Side-chain replacements in an antibody Fv designed against a bacterial DUF493 domain-containing protein

Target, the DUF493 domain-containing protein: MKEKPKIDYPCEWSYTIITTDSDGMMKEVENLLGGKEYILTLSKKSSKGKYTSYNLTIMVKDEEERNSYFQGLQSINLIKFLI

Starting Fv, with heavy (HC) and light (LC) chains each numbered sequentially: VH: QVQLPESGPRLVKPSETLSLTCSVSGEIDDDDLQLWTWIRQHPGKGLEWIGNIFSFGVPFYSPSLKTRLTISIDTSKNQFYLRLNSATAADTAVYYCARLRLTELGGIYYPTGIDVWGQGTTVTVSS VL: DIVMTQSPLSLPVTPGEPASISCRSSQSLLSSNGLNLLDWYLQKPGQSPQLLIYLASNRASGVPDRFSGSGSGTYFTLKISRVEAEDVGVYYCMQSFLSPYTFGQGTKVEIK

A model of the two together, with the target as the first chain:
């Protein structure tokens, strides 16, 4: 079985966030991550403006921390889709 | 039902770019949260997710391929595309385009299966 | 990355008998809302894969009720109550909980 490439930690990791409430989403992300250095950048809006995507970039020290941030972000109801 | 035929060159020389097109038989609505998806299958092996793109042009890539991979979409043509730079023999596979359905449940969207698959196209990377 | 491990990798069957395939994930696929982000696919010989089960236990449209999925967290099962000749092929589980999305190795079901 071919094994997948191993991720070298620590590294920067990026999550894609889809939301319909940008201001609310940004506040909830700050509540979750306010003690950390992160970058939250607007990526794109759908043509009628219903959805807005953001990239959240943060340093992760290992796979456990990467997954912990994912789970924390997943609990934010204003995030309509997270990947 | 939506159909997803793949097209593009079947033979690619090493170091060149593998380029494929997926034509969507239905209309792509960029306000519809669905993920247009590339999957590949190496000879005699299992399935590998390559990446997705939203209808409004936001792509996401497998980390193992990210540095060589571009997925793009043109809703005016109802097409999305795969470009994989610097091809090697390890990229020889059957390539599928597909739709990963997202379903809103309790106000949040979840992946609910790859519900439409193209017929697949074999790409060989060889001298 | 989440590793998906299927068992068995080869499953010879007699038509009319039940079959069971398991899939184990290296970490939980259970979302905070109680959903297991696990799918099952069948790839019949010479064909593209087709969706059988999504969210661990929901049959996709057009899938016969002899197929059922169960399980939660890290262990999942696909059952075929009475195997038919048309059910031969390779079965894959896939997780869509955490990127990169990953498939199991496949289970080849064939008539013995």
């Amino acid at each position: 079985m071919k094994e997948k490439p191993k991720i070298d930690y620590p590294c920067e990791w990026s999550y894609t966030i889809i939301t319909t409430d940008s201001d609310g989403m940004m506040k909830e992300v700050e509540n979750l991550l306010g003690g950390k250095e992160y970058i939250l950048t607007l990526s794109k809006k759908s043509s009628k403006g219903k959805y807005t995507s953001y990239n959240l970039t943060i340093m992760v020290k290992d796979e456990e921390e990467r997954n912990s941030y994912f789970q924390g972000l997943q609990s934010i109801n204003l995030i309509k889709f997270l990947i | 039902q939506v159909q997803l035929p793949e097209s593009g060159p079947r033979l690619v020389k090493p170091s060149e770019t593998l380029s494929l097109t997926c034509s969507v038989s239905g209309e792509i609505d960029d306000d519809d949260l669905q993920l247009w998806t590339w999957i590949r299958q190496h000879p005699g092996k299992g399935l590998e997710w390559i990446g997705n793109i939203f209808s409004f042009g936001v792509p996401f890539y497998s980390p193992s391929l990210k540095t060589r991979l571009t997925i793009s979409i043109d809703t005016s043509k109802n097409q999305f595309y795969l470009r994989l730079n610097s091809a090697t023999a390890a990229d020889t596979a059957v390539y599928y385009c597909a739709r990963l359905r997202l379903t809103e449940l309790g106000g949040i969207y979840y992946p609910t299966g790859i519900d439409v698959w193209g017929q697949g196209t074999t790409v060989t990377v060889s001298s | 990355d989440i590793v998906m491990t299927q068992s068995p990798l080869s499953l010879p069957v007699t038509p009319g008998e039940p079959a069971s395939i398991s899939c184990r994930s290296s970490q939980s696929l259970l979302s905070s809302n109680g959903l297991n982000l696990l799918d099952w696919y069948l790839q019949k010989p010479g064909q593209s894969p087709q969706l059988l089960i999504y969210l661990a236990s929901n049959r996709a449209s057009g899938v016969p009720d002899r197929f059922s999925g169960s399980g939660s967290g890290t262990y999942f099962t696909l059952k075929i109550s009475r195997v038919e000749a048309e059910d031969v092929g390779v079965y894959y589980c896939m997780q869509s909980f955490l990127s990169p999305y990953t498939f199991g190795q496949g289970t080849k079901v064939e008539i013995k």

All structures and binding outcomes described here were computed predictions, with no experimental measurements behind them.

Trial 1. LC F97Y replaced a CDR-L3 phenylalanine that only grazed target F70, Q71 and Q74. Predicted affinity was essentially unchanged, and the starting design remained the incumbent. The tyrosine packed against target F70, and LC S32 gained hydrogen bonds to target Q74, but these additions along the helix brought no evident benefit.

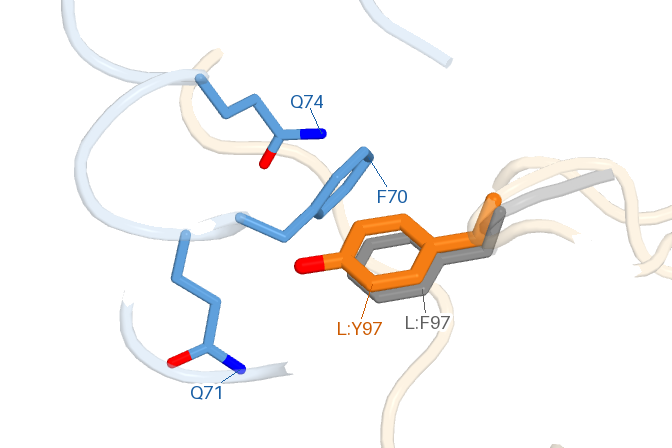
LC F97Y beside target F70, Q71 and Q74, with the old side chain in gray, the new one in orange and target residues in blue. Each close-up shows one of several predicted models, with close polar atoms joined by dashes; the discussion ignores those that don't recur across predictions.

Trial 2. HC F56Y was combined with LC L98R/Y101F. In CDR-H2, HC F56 had rested against target K44, S46, Y51 and S53; in CDR-L3, LC L98 had touched target F70, and LC Y101 target I83. The variant ranked worse and was discarded. HC Y56 exchanged target Y51 for I18 and K45 and made a backbone hydrogen bond to K44, while LC F101 kept its contact. LC R98 hydrogen-bonded to target N67 but placed its positive charge near target R66. Repulsion may have contributed, although no replacement was isolated.

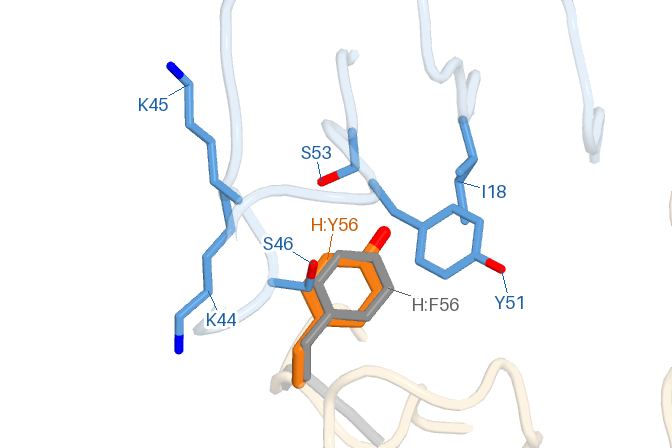
HC F56Y with target I18, K44, K45, S46, Y51 and S53.

Trial 3. HC D31Q altered a CDR-H1 aspartate that hydrogen-bonded to target S46 and the K48 backbone and also lay against K48. The design ranked level with the incumbent and was not kept. Glutamine preserved those interactions and added hydrogen bonds to target S47. Their value may have been offset by the loss of a negative charge beside this lysine-rich loop.

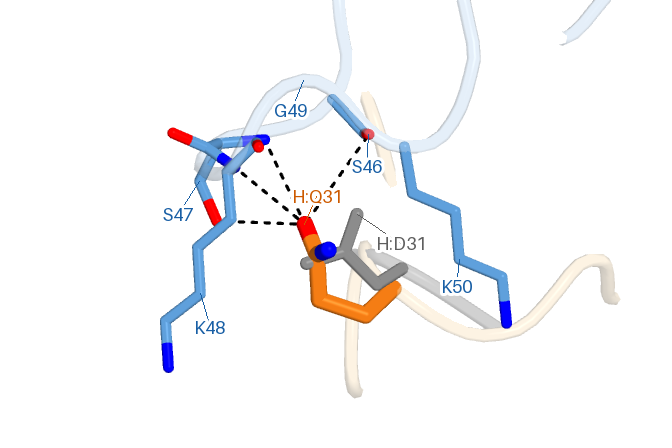
HC D31Q beside the target loop from S46 to K50.

Trial 4. HC D31W/G57Q/L102M involved all three heavy-chain CDRs. HC D31 had bonded to target S46 and K48, HC G57 had brushed target K44, and HC L102 had contacted target F81. Predicted affinity fell, and the incumbent stood. The tryptophan found no stable contact, and neighboring HC D30 lost its hold on target S47, whereas HC Q57 and M102 behaved much like their predecessors. A bulky ring disrupting the polar network seemed the likeliest cause, though it was not tested alone.

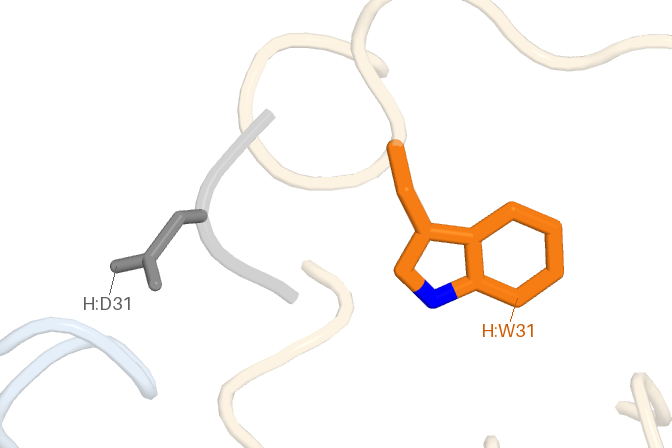
HC D31W, with the old binder superposed on the new pose and no target residue near enough to be drawn.

Trial 5. HC L35Y put an aromatic ring in place of a CDR-H1 leucine that touched target F81. Predicted binding hardly moved, so leucine stayed. Tyrosine met the same partner, while HC F56 lost contact with target K44. The position apparently accommodated a larger side chain without profiting from it.

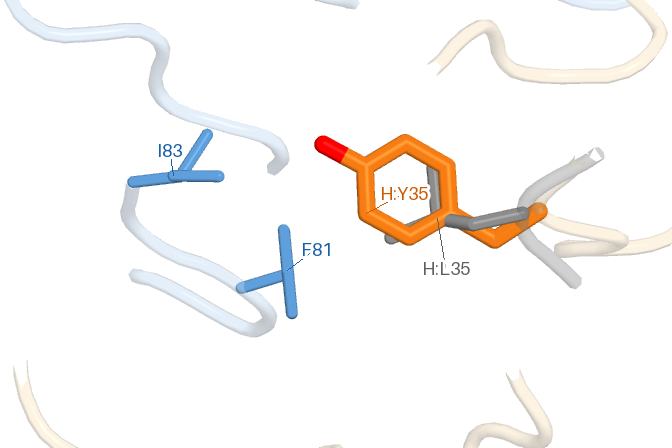
HC L35Y with target F81 and I83.

Trial 6. HC L33I shifted the branch point of a CDR-H1 side chain lying against target I18 and Y51. The variant ranked about the same and was set aside. Isoleucine retained only target Y51, while HC F56 picked up I18 and released K44 and S53. The hydrophobic packing appeared to have been redistributed at little net cost.

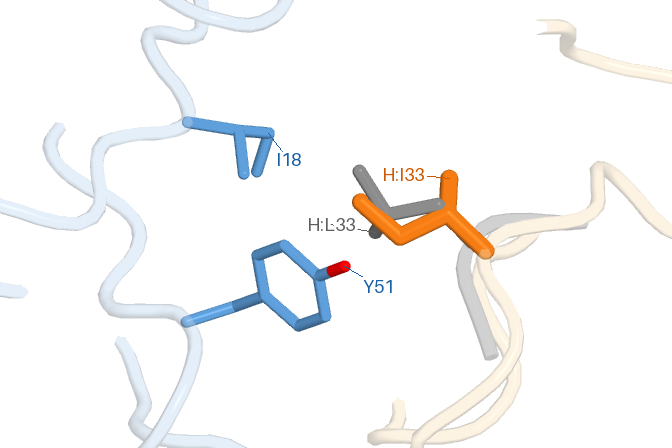
HC L33I with target I18 and Y51.

Trial 7. HC Y109R replaced a CDR-H3 tyrosine that hydrogen-bonded to target Y51, packed against Y51, K80 and F81, and paired backbone to backbone with K80. The result was a poorer predicted binder and was rejected. Only the backbone bond survived. Loss of the tyrosine's packing and hydrogen bond probably explained the decline, and a positive charge near target K80 may have added to it.

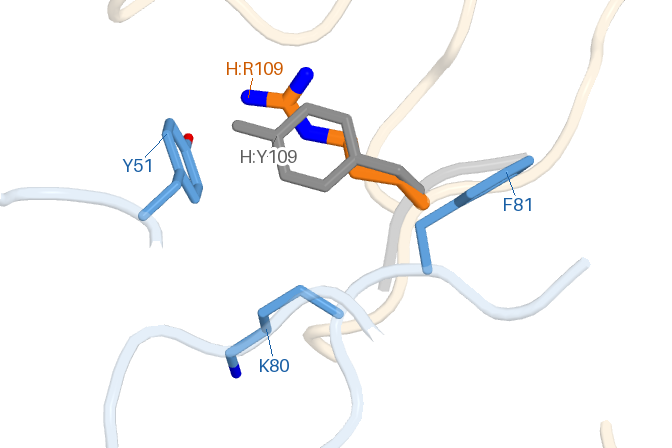
HC Y109R with target Y51, K80 and F81.

Trial 8. HC F54L exchanged a CDR-H2 ring that contacted target I18 and F81 for an aliphatic side chain. Predicted affinity rose, and the variant became the incumbent. Leucine touched only target I18. Elsewhere, HC F56 gained packing with target I18 and HC D30 with target S46, while HC D31 lost its bond to the target K48 backbone and HC V58 its contact with target S53. The smaller residue may have let its neighbors settle more comfortably, but the contacts alone gave no clear explanation.

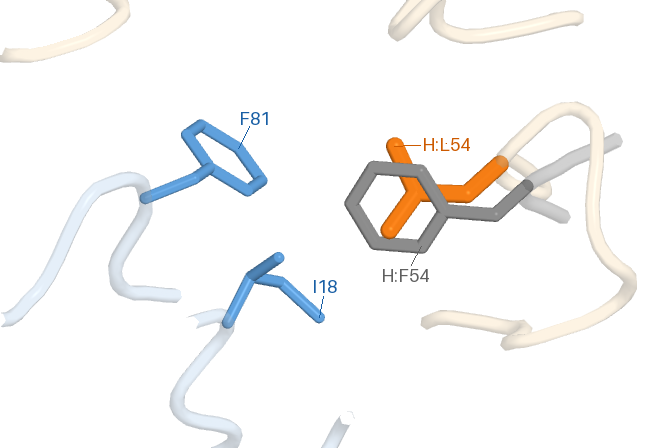
HC F54L with target I18 and F81.

Trial 9. LC S32A removed the hydroxyl from a CDR-L1 serine in marginal contact with target Q74. The ranking showed no real change, and serine was retained. Alanine hydrogen-bonded to target Q74 through its backbone and leaned on S75, suggesting that the hydroxyl was dispensable in this setting.

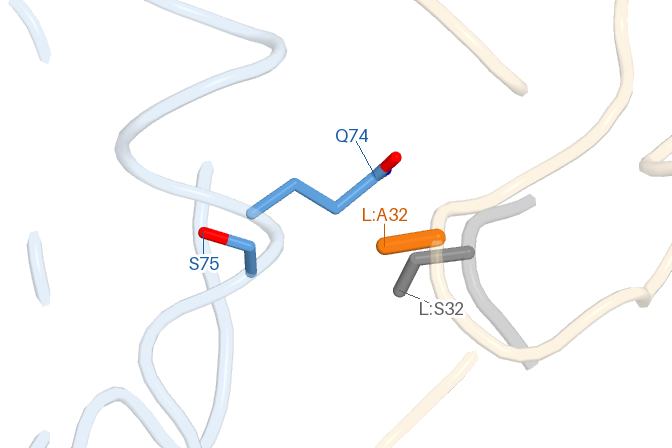
LC S32A with target Q74 and S75.

Trial 10. HC I108Q changed a CDR-H3 isoleucine that, in the incumbent, only skimmed target Q74, N77, I79 and K80. This design was a better predicted binder and was carried forward. Glutamine hydrogen-bonded to the backbone of target Q74, I76 and I79 and packed against N77. Its amide probably satisfied backbone groups left exposed where the helix gave way to a loop, which a hydrocarbon side chain could not do.

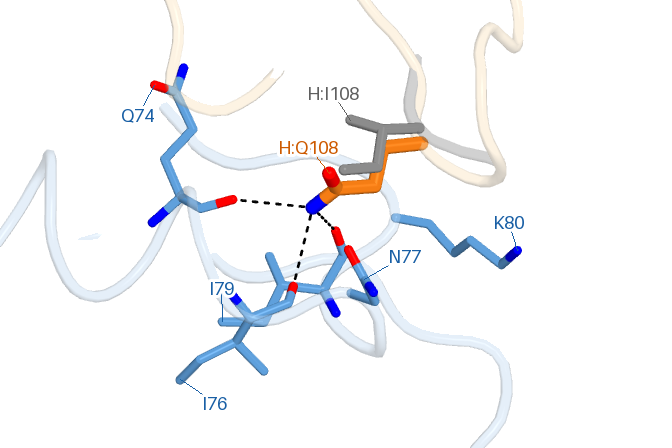
HC I108Q with target Q74, I76, N77, I79 and K80.

Trial 11. LC L98Q introduced an amide where leucine now rested against target N67 and F70. Predicted affinity held steady, leaving the incumbent in place. Glutamine gave up that packing for a hydrogen bond to target N67, and LC S32 bonded to the target Q74 backbone. The polar gains seemed roughly to balance the lost packing.

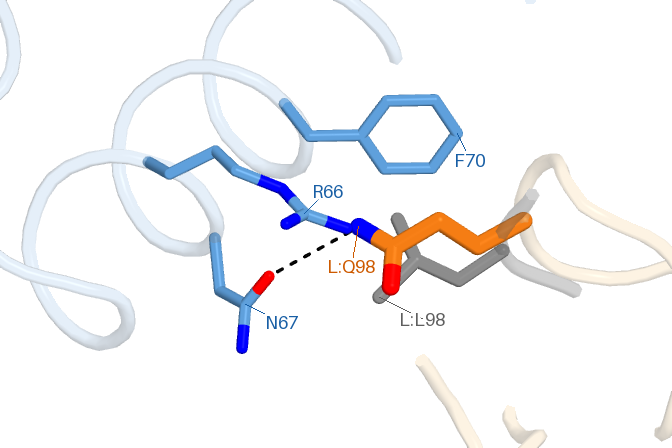
LC L98Q with target R66, N67 and F70.

Trial 12. HC D31E/Y110W was paired with LC N33K. HC D31 had bonded to target S46 and touched K48, HC Y110 in CDR-H3 had scarcely reached target Q74, and LC N33 in CDR-L1 had lacked a persistent partner. The combination ranked better and became the incumbent. HC E31 kept the aspartate's contacts and added bonds to the backbone of target S47, K48 and K50. HC W110 packed against target Q74, and LC K33 hydrogen-bonded to target N77. LC S32 also engaged target Q74 more fully, although HC Y109 lost its packing with target F81. Greater reach plausibly helped at each replaced site, but the credit could not be divided.

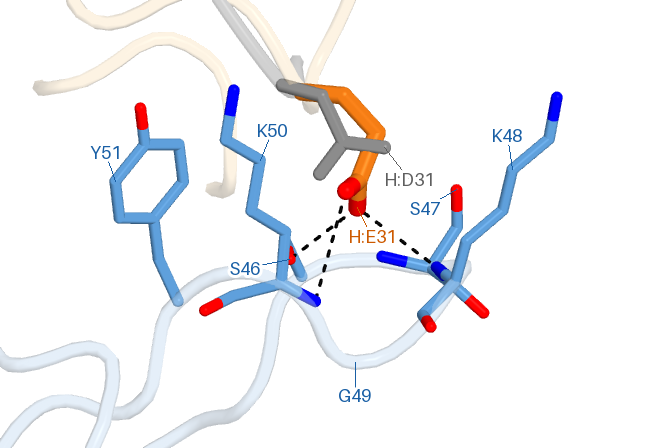
HC D31E beside target residues S46 to Y51.

Trial 13. HC L54I replaced the CDR-H2 leucine that contacted target I18. The variant was a comparable predicted binder and was not adopted. Isoleucine reached both target I18 and F81, while HC L33 lost I18. Since phenylalanine had also touched both, the preference here seemed to reflect smaller size or aliphatic shape more than contact with F81.

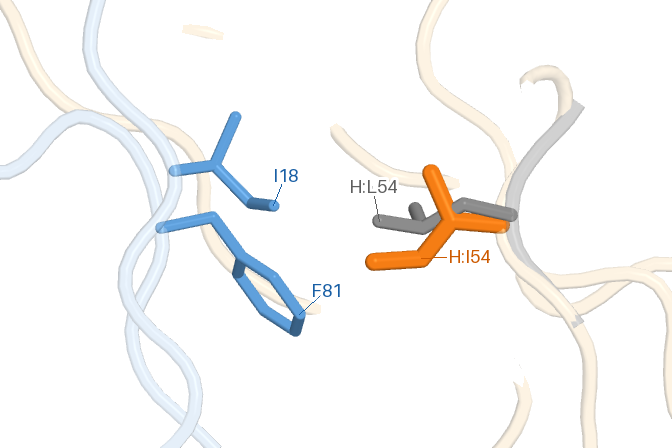
HC L54I with target I18 and F81.

Trial 14. HC G57F added a ring to a CDR-H2 glycine whose backbone now hydrogen-bonded to target K44. It ranked alongside the incumbent, which was kept. Phenylalanine lost the bond and only glanced off target K44, implying that this position contributed little.

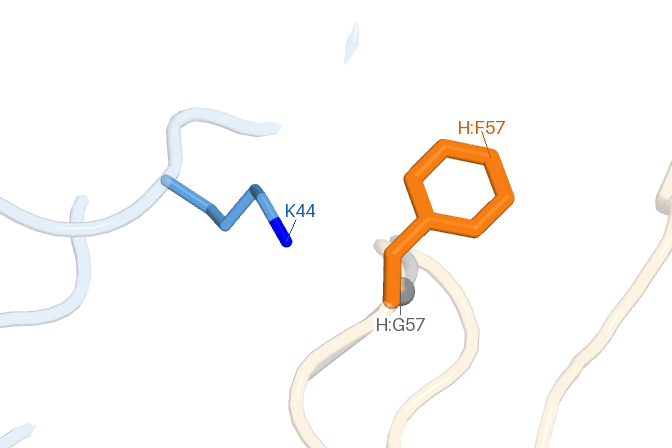
HC G57F with target K44.

Trial 15. HC F56Y/G107N/W110R altered CDR-H2 and CDR-H3. HC F56 had covered target I18, K44, K45, S46, Y51 and S53, the HC G107 backbone had bonded to target K80, and HC W110 had lain against target Q74. Predicted affinity fell, and the replacements were dropped. HC Y56 lost target I18, while HC N107 and R110 kept the earlier contacts. HC E104 gained a salt bridge to target K80 and HC Y109 regained F81, but HC L33 lost target I18, HC E31 its bond to target K50, and LC S32 its backbone bond to target Q74. Poorer coverage of target I18 may have mattered, though no single replacement could be blamed.

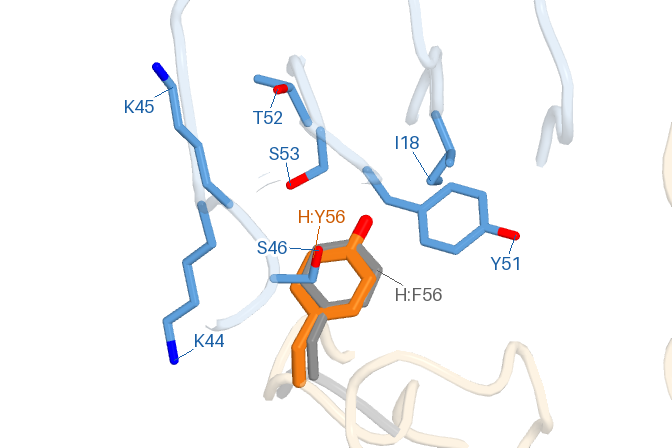
HC F56Y with target I18, K44 to S46, and Y51 to S53.

The best design was that of trial 12, carrying HC D31E/F54L/I108Q/Y110W and LC N33K. It ranked far better than the starting Fv, and its interface was predicted with confidence.

Final Fv: VH: QVQLPESGPRLVKPSETLSLTCSVSGEIDDEDLQLWTWIRQHPGKGLEWIGNILSFGVPFYSPSLKTRLTISIDTSKNQFYLRLNSATAADTAVYYCARLRLTELGGQYWPTGIDVWGQGTTVTVSS VL: DIVMTQSPLSLPVTPGEPASISCRSSQSLLSSKGLNLLDWYLQKPGQSPQLLIYLASNRASGVPDRFSGSGSGTYFTLKISRVEAEDVGVYYCMQSFLSPYTFGQGTKVEIK

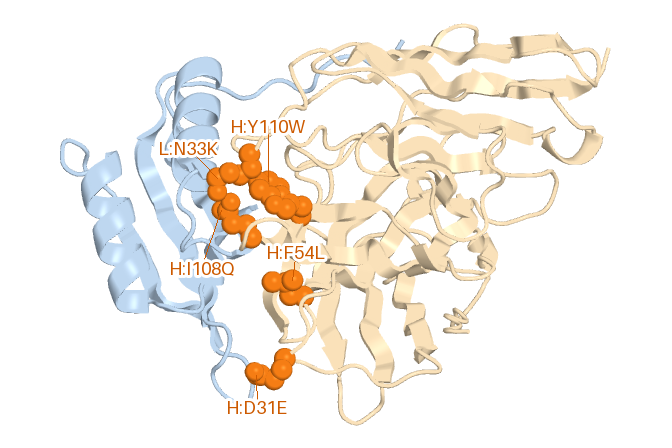
The whole final complex, with the target in pale blue, the binder in pale orange and side chains that differ from the start as orange spheres.

Overall, the predictions favored hydrophobic coverage of the target's strand residues, flanked by hydrogen bonds to its loops. HC L33, L54 and F56 covered target I18; HC L35, L102 and P111 covered target F81; and HC F60 joined LC S99 and Y101 at target I83. Single replacements supported leucine or isoleucine over phenylalanine at HC 54, glutamine at HC 108 for the target backbone between Q74 and I79, and tyrosine at HC 109 beside target Y51 and K80. Glutamate at HC 31, which held the target S46–K50 loop together with HC D30, was favored only as part of a set with tryptophan at HC 110 and lysine at LC 33.

The predictions argued most directly against arginine at HC 109. Tryptophan at HC 31, tyrosine at HC 56 and arginine at LC 98, near target R66, were also suspect, but appeared only in combinations. Added aromatic bulk at HC 35 or HC 57 offered no predicted advantage, and extra hydrogen bonds did not always raise predicted affinity when a charge or existing packing was given up for them.